Interviewer: The target is a pectinesterase inhibitor domain-containing protein from the IRL clade: MAVEKSTKAQNYLKNLVNKYPSSKALKECSTYSYDACVSNFKVSLAELDEDRESASYDAFVAGDEPNRCDSLLAGEKKVNDSSISSLNDEMKFLSHVAVLVIARLPQ

The starting design is a 67-residue minibinder: HMTPEEKAQGIAELNDIVDELQGMLEANRQKKAATSDEGVAQSAQNKMDIAEGMMALIRAKIAEFAS

The two are predicted to dock like this:
């Protein structure tokens, strides 16, 4: 679920780059930041059966990438589109929920 | 092999998670109702959808323990 949702968010951002082609921050968000976010969720999923603590940590770290994206866009100030900050908030929320569930699931 | 006490503890922990997710769902529902910004409203709705999906998964797990 988390990997699927983060991949969809990245694809949305890639489409949005066409609307704001001069924004280097948006391009970095859609590539570097969200590649790292997706990768952290994938690693967390792979670790879930073997090392729940590591899986929880990796899900937690995945939420840092949307924060970096928000900071880049705020600093650049070329893009004032609330859908981008909302999407980043959704990914941070997803990270928070994933950490909560991983840490507390009986297994 | 779980004792009845261990099964009850697992269900209690899963119910605690559901309660926390319900609170997050309600907070986002209120945020959506309070905003006039379509982007903020959609984001709140998406967070509600995430919370509902996770609660459904956890409730299915609770049902497995009950069976």
């Amino acid at each position: 679920m988390a990997v699927e949702k983060s991949t969809k968010a990245q694809n949305y951002l890639k489409n949005l780059v066409n609307k704001y082609p001069s924004s280097k921050a948006l391009k970095e968000c859609s590539t570097y930041s969200y590649d790292a976010c997706v990768s952290n969720f994938k690693v967390s999923l792979a670790e879930l059966d073997e090392d729940r603590e590591s899986a929880s940590y990796d899900a937690f770290v995945a939420g840092d990438e949307p924060n970096r994206c928000d900071s880049l866009l705020a600093g650049e100030k070329k893009v004032n589109d609330s859908s981008i900050s909302s999407l980043n908030d959704e990914m941070k929320f997803l990270s928070h929920v994933a950490v909560l569930v991983i840490a507390r699931l009986p297994q | 092999h779980m004792t009845p006490e261990e099964k009850a503890q697992g269900i209690a922990e899963l119910n605690d998670i559901v309660d926390e997710l319900q609170g997050m769902l309600e907070a986002n529902r209120q945020k959506k109702a309070a905003t006039s910004d379509e982007g903020v409203a959609q984001s709140a709705q998406n967070k509600m959808d995430i919370a509902e999906g996770m609660m459904a998964l956890i409730r299915a797990k609770i049902a497995e323990f009950a069976s």

How does it sit on the target?

Designer: Every structure and binding effect here is computed rather than measured. Two binder helices lie against a helical face of the target. On the first, Leu21 and Met24 cover the target's Val97 and Phe93, while Asp16 and Glu20 form salt bridges with its Arg104. On the second, Asn46 hydrogen-bonds to the target's Glu90, Ile50 and Met54 meet its hydrophobic middle, and Phe65 reaches its Pro106.

Interviewer: That design is our reference until a candidate beats it. Binder Met54 touches the target's Met1, Val97 and Val101. Is predicted binding diminished in the M54Y variant?

Designer: No, it is enhanced in the model, and this becomes the reference. Tyr54 keeps those contacts and adds the target's Leu94 and Ala98. The broad ring probably fills this hydrophobic patch more fully.

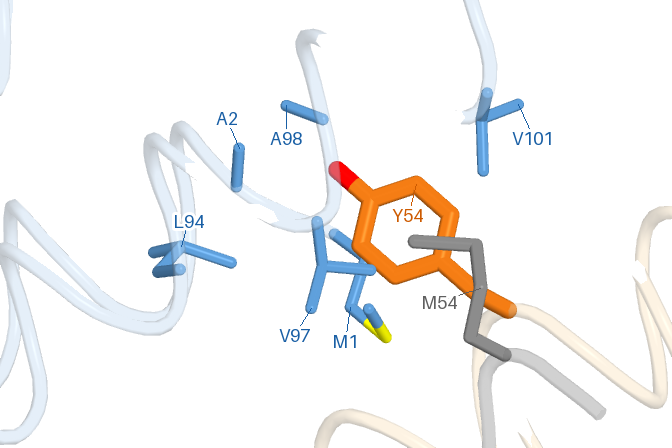
M54Y, with the old side chain gray, the new one orange, and target residues including Leu94, Val97 and Ala98 blue. These views use one predicted model apiece and draw its polar contacts as dashes; the text goes by what most predictions agree on, which may be fewer bonds.

Interviewer: Leu21, on the binder's first helix, rests against target Val97. Does L21F reduce binding?

Designer: Yes, predicted binding falls sharply. No reliable bound arrangement emerges, so there are no new contacts to read. A rigid ring may be too bulky where leucine fits.

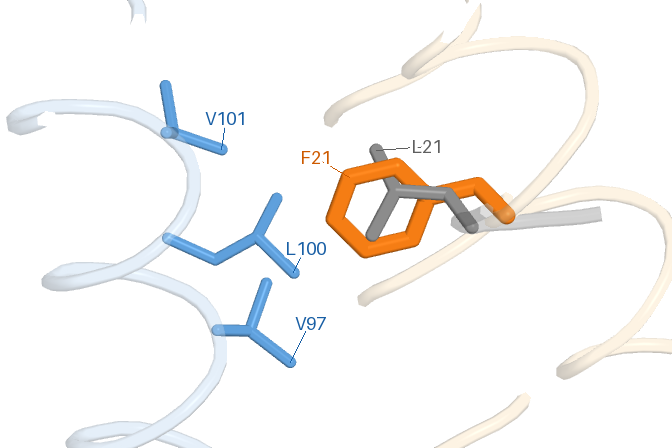
L21F overlaid on the reference pose, beside target Val97, Leu100 and Val101.

Interviewer: Gly10, earlier in that helix, only grazes target Pro106. With G10A, would you call the result a stronger or weaker binder?

Designer: Neither; it is predicted to be comparable. The added methyl group sits against Pro106, but that seems too little to matter. The reference keeps glycine.

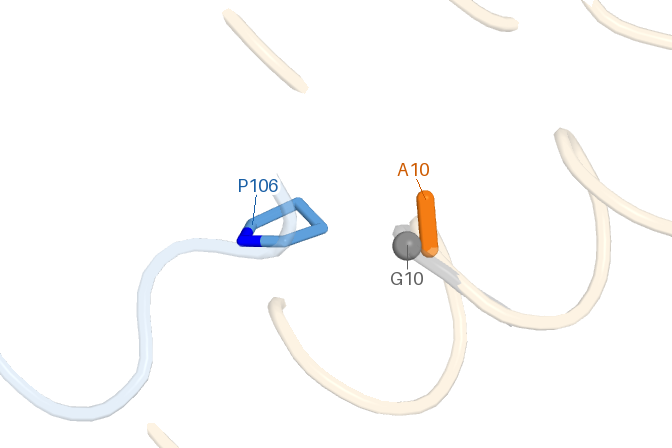
G10A beside target Pro106.

Interviewer: Ser43, on the binder's second helix, hydrogen-bonds to target Glu90. Should S43V be considered a gain-of-binding variant?

Designer: No, it shows a large computed loss, and its placement becomes uncertain. Valine's side chain cannot hydrogen-bond, and its branching suits helices poorly. Either could contribute.

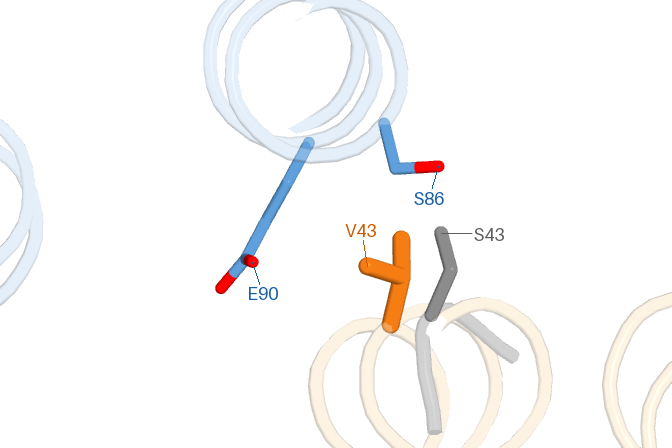
S43V with target Ser86 and Glu90.

Interviewer: A turn along, binder Asn46 lies against the same Glu90 and hydrogen-bonds to it. Is binding diminished in the N46H variant?

Designer: Yes, greatly diminished in the prediction, with no dependable pose. Histidine can form hydrogen bonds too, so I suspect this spot needs asparagine's smaller size or particular geometry.

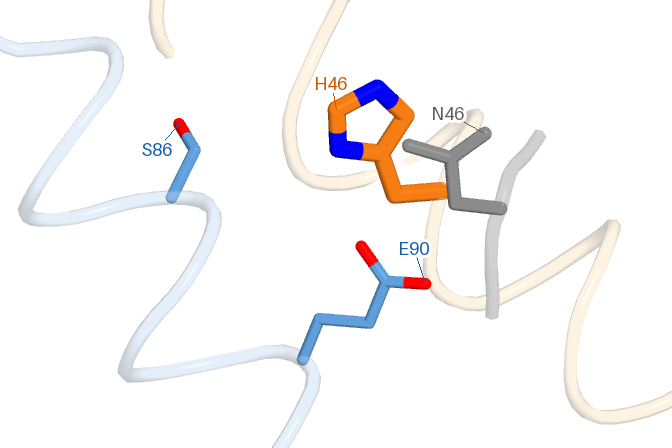
N46H with target Ser86 and Glu90.

Interviewer: Ala44, on the same binder helix, has no consistent contact with the target. Does A44L reduce binding?

Designer: Yes, modelled binding drops steeply, and the candidate cannot be placed with confidence. The contacts don't explain it. Leucine might disturb how the binder's own helices fit together.

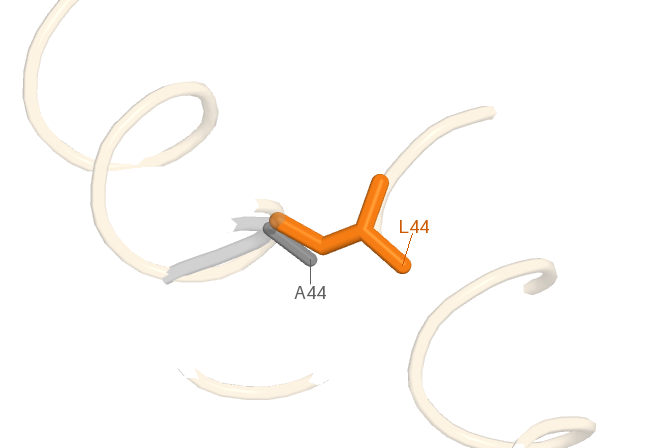
A44L, with no target residue near enough to draw.

Interviewer: Ile17, on the binder's first helix, leans on target Arg104, and Ile58, on the second, brushes target Val101. Would I17A with I58S make a stronger or weaker binder?

Designer: Stronger, by prediction, and both enter the reference. Ala17 only skims the target's Leu100 and Arg104, and Ser58 its Val101. Elsewhere, binder Glu13 now lies against Arg104 with a backbone hydrogen bond, and binder Met2 takes over from Leu14 at target Pro106. Smaller side chains may let the binder settle differently, though neither mutation can be credited alone.

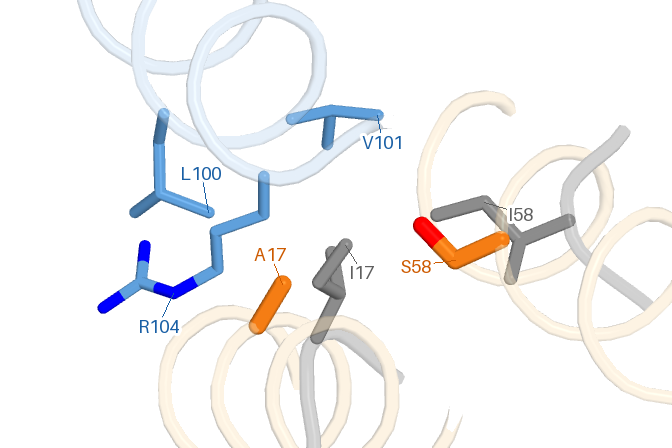
I17A and I58S with target Leu100, Val101 and Arg104.

Interviewer: Binder Glu20 touches target Leu100 and pairs with Arg104, while Phe65, near the end of the binder's second helix, covers target Pro106. Should E20V with F65Y count as a gain of binding?

Designer: No, the computed effect is neutral, so neither is kept. Val20 still touches Leu100 and Tyr65 still covers Pro106, but the salt bridge goes, as does binder Met24's contact with target His96. That bridge may be dispensable, unless the mutations offset each other.

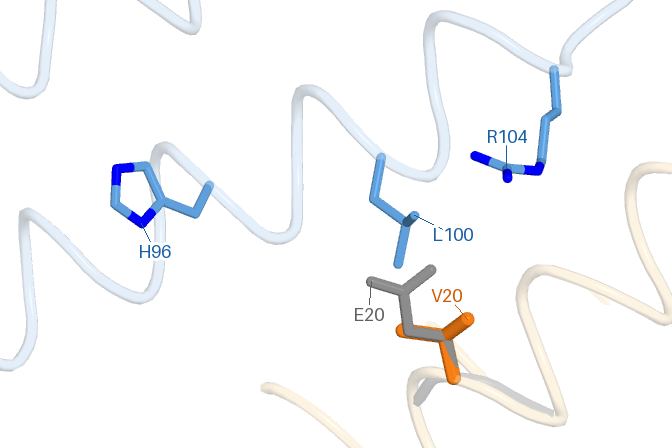
E20V with target His96, Leu100 and Arg104.

Interviewer: Binder Tyr54 lies across the target's Met1, Leu94, Val97, Ala98 and Val101. Is binding diminished in the Y54F variant?

Designer: Yes, predicted binding is diminished, so tyrosine stays. Phenylalanine touches the same residues, which leaves the loss unexplained by contacts. The hydroxyl might help orient the ring or suit a partly exposed edge.

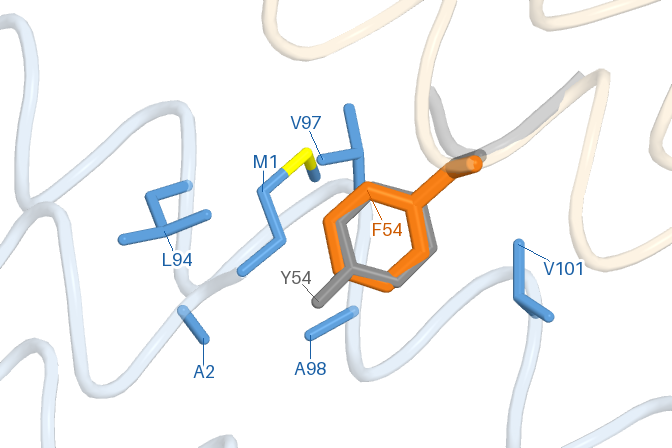
Y54F among target Met1, Leu94, Val97, Ala98 and Val101.

Interviewer: Back to binder Ser43 and its hydrogen bond with target Glu90. Does S43H reduce binding?

Designer: No, binding holds in the model, and the reference is unchanged. His43 lies against the target's Ser86, Asp89 and Glu90, hydrogen-bonding to the acids and to the Ser86 backbone. The cost of stripping water from these polar groups may cancel the benefit.

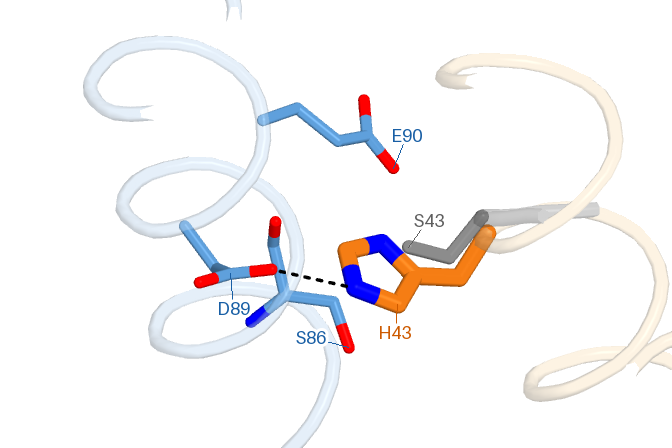
S43H with target Ser86, Asp89 and Glu90.

Interviewer: With binder Ser43 bonded to target Glu90 and Tyr54 spanning the hydrophobic patch, would S43A plus Y54A give a stronger or weaker binder?

Designer: Much weaker, as computed. Ala43 hardly reaches target Ser86, and Ala54 only grazes the target's Met1, Val97 and Val101, although binder Ile50 picks up Val97. Losing the ring probably leaves a gap, but its cost cannot be separated from that of the lost hydrogen bond.

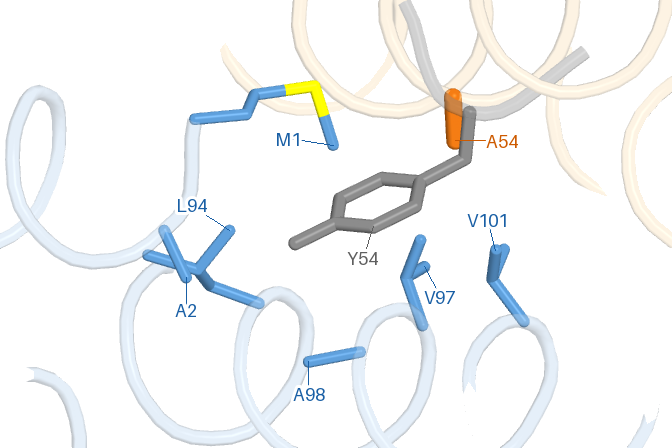
Y54A among target Met1, Leu94, Val97, Ala98 and Val101.

Interviewer: In the reference, Glu20 still meets the target's Leu100 and Arg104, and Ser43 its Glu90. Should E20Q with S43N be considered a gain-of-binding variant?

Designer: Yes, it gains predicted binding and becomes the reference. Asn43 hydrogen-bonds to the target's Asp89, Glu90 and Ser86 backbone. Gln20 stays on Leu100 without the salt bridge, while binder Asp16 pairs with Arg104. A compact amide may suit the acidic patch, but either mutation could be responsible.

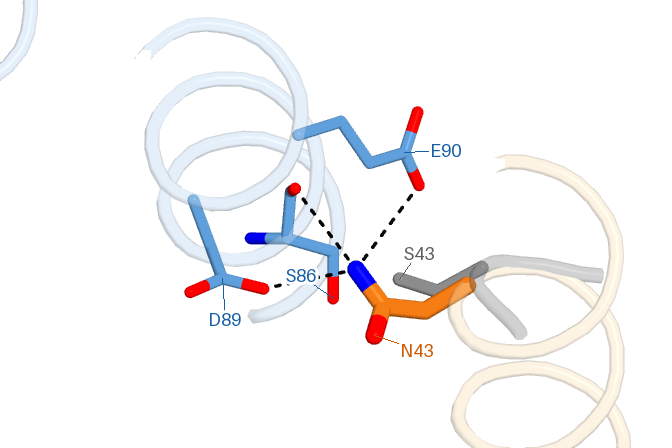
S43N with target Ser86, Asp89 and Glu90.

Interviewer: Binder Asn43 now holds that network, and Met24, on the first helix, touches the target's Phe93 and His96. Is binding diminished by M24W with N43K?

Designer: Yes, severely in the prediction, and no trustworthy complex emerges. Tryptophan may crowd the interface, or lysine may be too long to preserve the network despite its complementary charge. The pair doesn't tell us which.

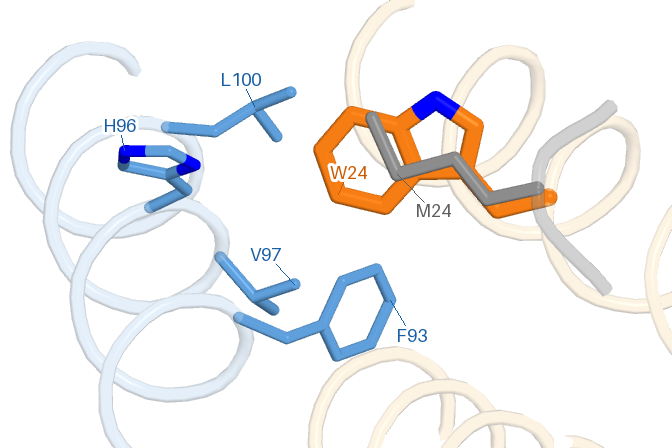
M24W with target Phe93, His96, Val97 and Leu100.

Interviewer: Binder Gln20 rests on target Leu100, and binder Ser58 just reaches target Val101. Does Q20E with S58L reduce binding?

Designer: Yes, it reduces modelled binding. Glu20 regains the bridge to target Arg104, and Leu58 sits against Val101. Other contacts form too, but the binder loses Asp16's bridge and Glu13's packing at Arg104, along with Leu21's contact with Leu100. The local gains seem to cost a better overall fit.

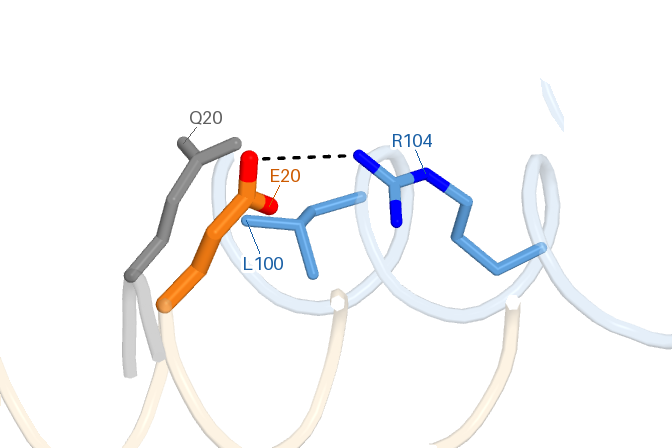
Q20E with target Leu100 and Arg104.

Interviewer: In the current reference, Tyr54 still covers the target's Met1, Leu94, Val97, Ala98 and Val101. Would Y54F be stronger or weaker in this setting?

Designer: Weaker again, by prediction. The ring keeps its partners, while binder Leu14 gains target Leu105 and binder Met24 loses target His96. A loss in both backgrounds supports a role for the hydroxyl, though that role remains unclear.

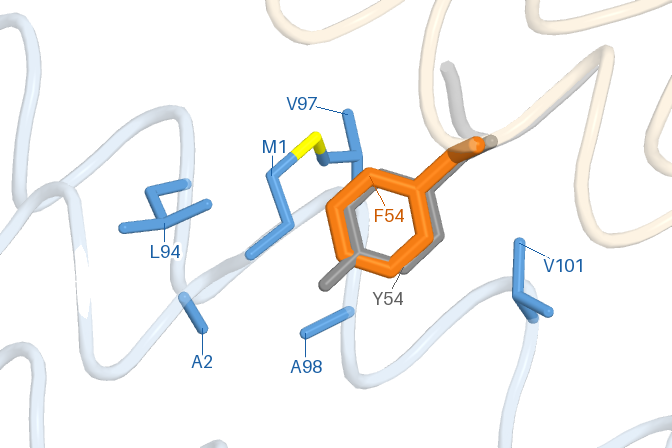
Y54F with target Met1, Ala2, Leu94, Val97, Ala98 and Val101.

Interviewer: Binder Asn43 hydrogen-bonds to the target's Ser86 backbone, Asp89 and Glu90. Should N43H count as a gain of binding?

Designer: No, it is computed to be neutral, and asparagine stays. Histidine keeps those bonds and adds packing against the same residues. Since it also matched serine earlier, several hydrogen-bonding side chains appear to serve here.

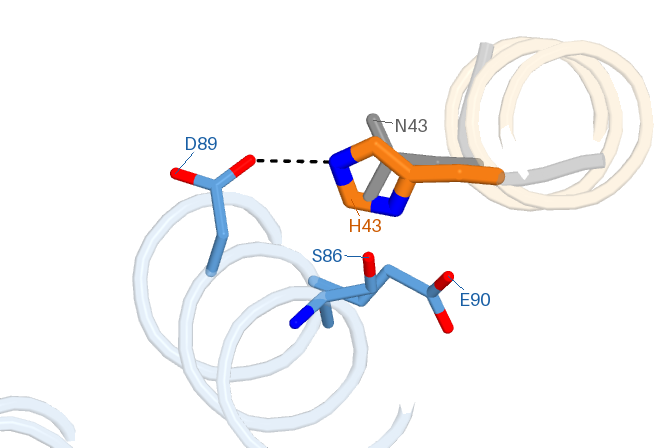
N43H with target Ser86, Asp89 and Glu90.

Interviewer: Met2, in the binder's opening loop, touches target Pro106. Is binding diminished in the M2F variant?

Designer: No, predicted binding is about the same, and the reference keeps methionine. Phe2 also rests on Pro106, so this peripheral contact seems to accept either hydrophobic shape.

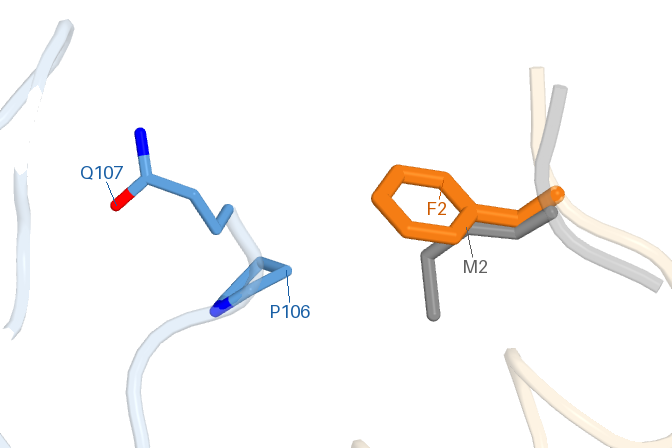
M2F with target Pro106 and Gln107.

Interviewer: Ala51, on the binder's second helix, makes only glancing contact with target Phe93. Does A51R reduce binding?

Designer: Yes, expected binding drops a long way, with no convincing bound pose. A long, charged side chain probably finds neither room nor a partner by this hydrophobic surface. Light contact need not mean spare space.

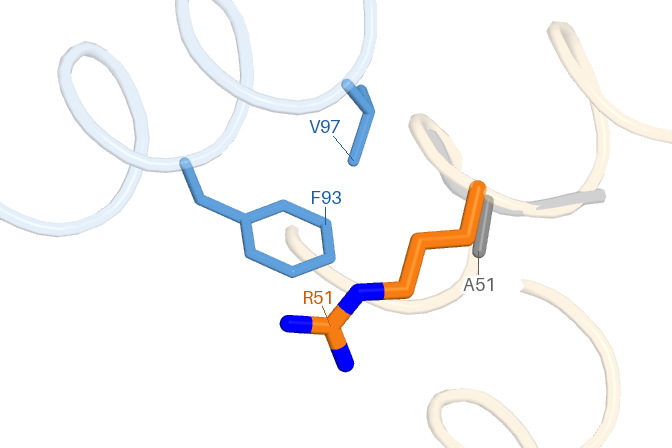
A51R overlaid on the reference pose, beside target Phe93 and Val97.

Interviewer: Binder Phe65 lies on target Pro106. If F65L were made, would you call the result stronger or weaker?

Designer: Stronger in the model, and it becomes the reference. Leu65 also lies on Pro106, so the contact alone doesn't explain the gain. A smaller aliphatic side chain may fit more easily against the target's terminal loop.

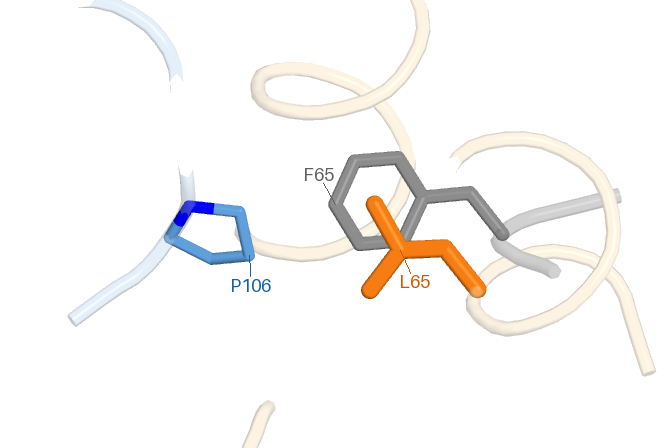
F65L beside target Pro106.

Interviewer: Which design comes out best overall?

Designer: That last candidate: HMTPEEKAQGIAELNDAVDQLQGMLEANRQKKAATSDEGVAQNAQNKMDIAEGYMALSRAKIAELAS

It carries I17A, E20Q, S43N, M54Y, I58S and F65L. Its predicted binding is far better than the start's, and its interface is modelled with confidence.

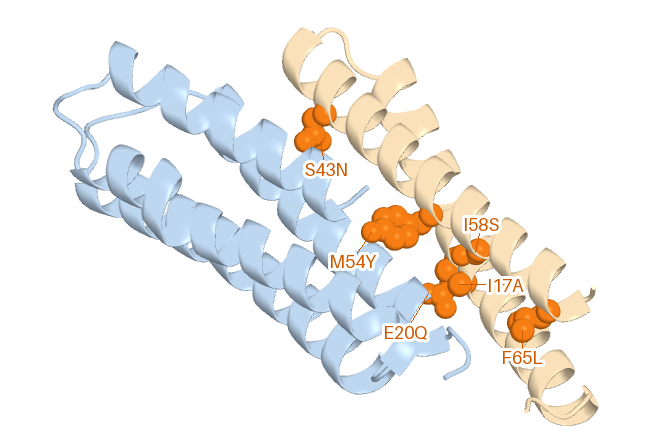
The whole final complex, with the target pale blue, the binder pale orange, and side chains that differ from the start as orange spheres.

Interviewer: What does this target want from a binder?

Designer: The predictions favor a closely fitted hydrophobic centre. The binder's Leu21, Met24, Ile50 and Tyr54 cover the target's face from Phe93 to Val101, with tyrosine preferred to methionine or phenylalanine at 54. At the target's acidic Asp89 and Glu90, they favor hydrogen-bond donors on the binder: asparagine at 46 and asparagine or histidine at 43, with Lys47 supplying a salt bridge.

At the other end, the binder's Glu13, Leu14 and Asp16 hold target Arg104, while its Met2, Lys61 and Leu65 gather around target Pro106. Leucine is preferred to phenylalanine at 65. Small residues at binder positions 17 and 58 and neutral glutamine at 20 belong to the favored combination, though none is assessed alone.

The predictions argue against phenylalanine at binder position 21, valine at 43, histidine at 46, and large replacements for Ala44 or Ala51. They also disfavor tryptophan at 24 paired with lysine at 43, and trimming both 43 and 54 to alanine. Added contacts do not reliably help, so each side chain is best judged by how the whole interface fits around it.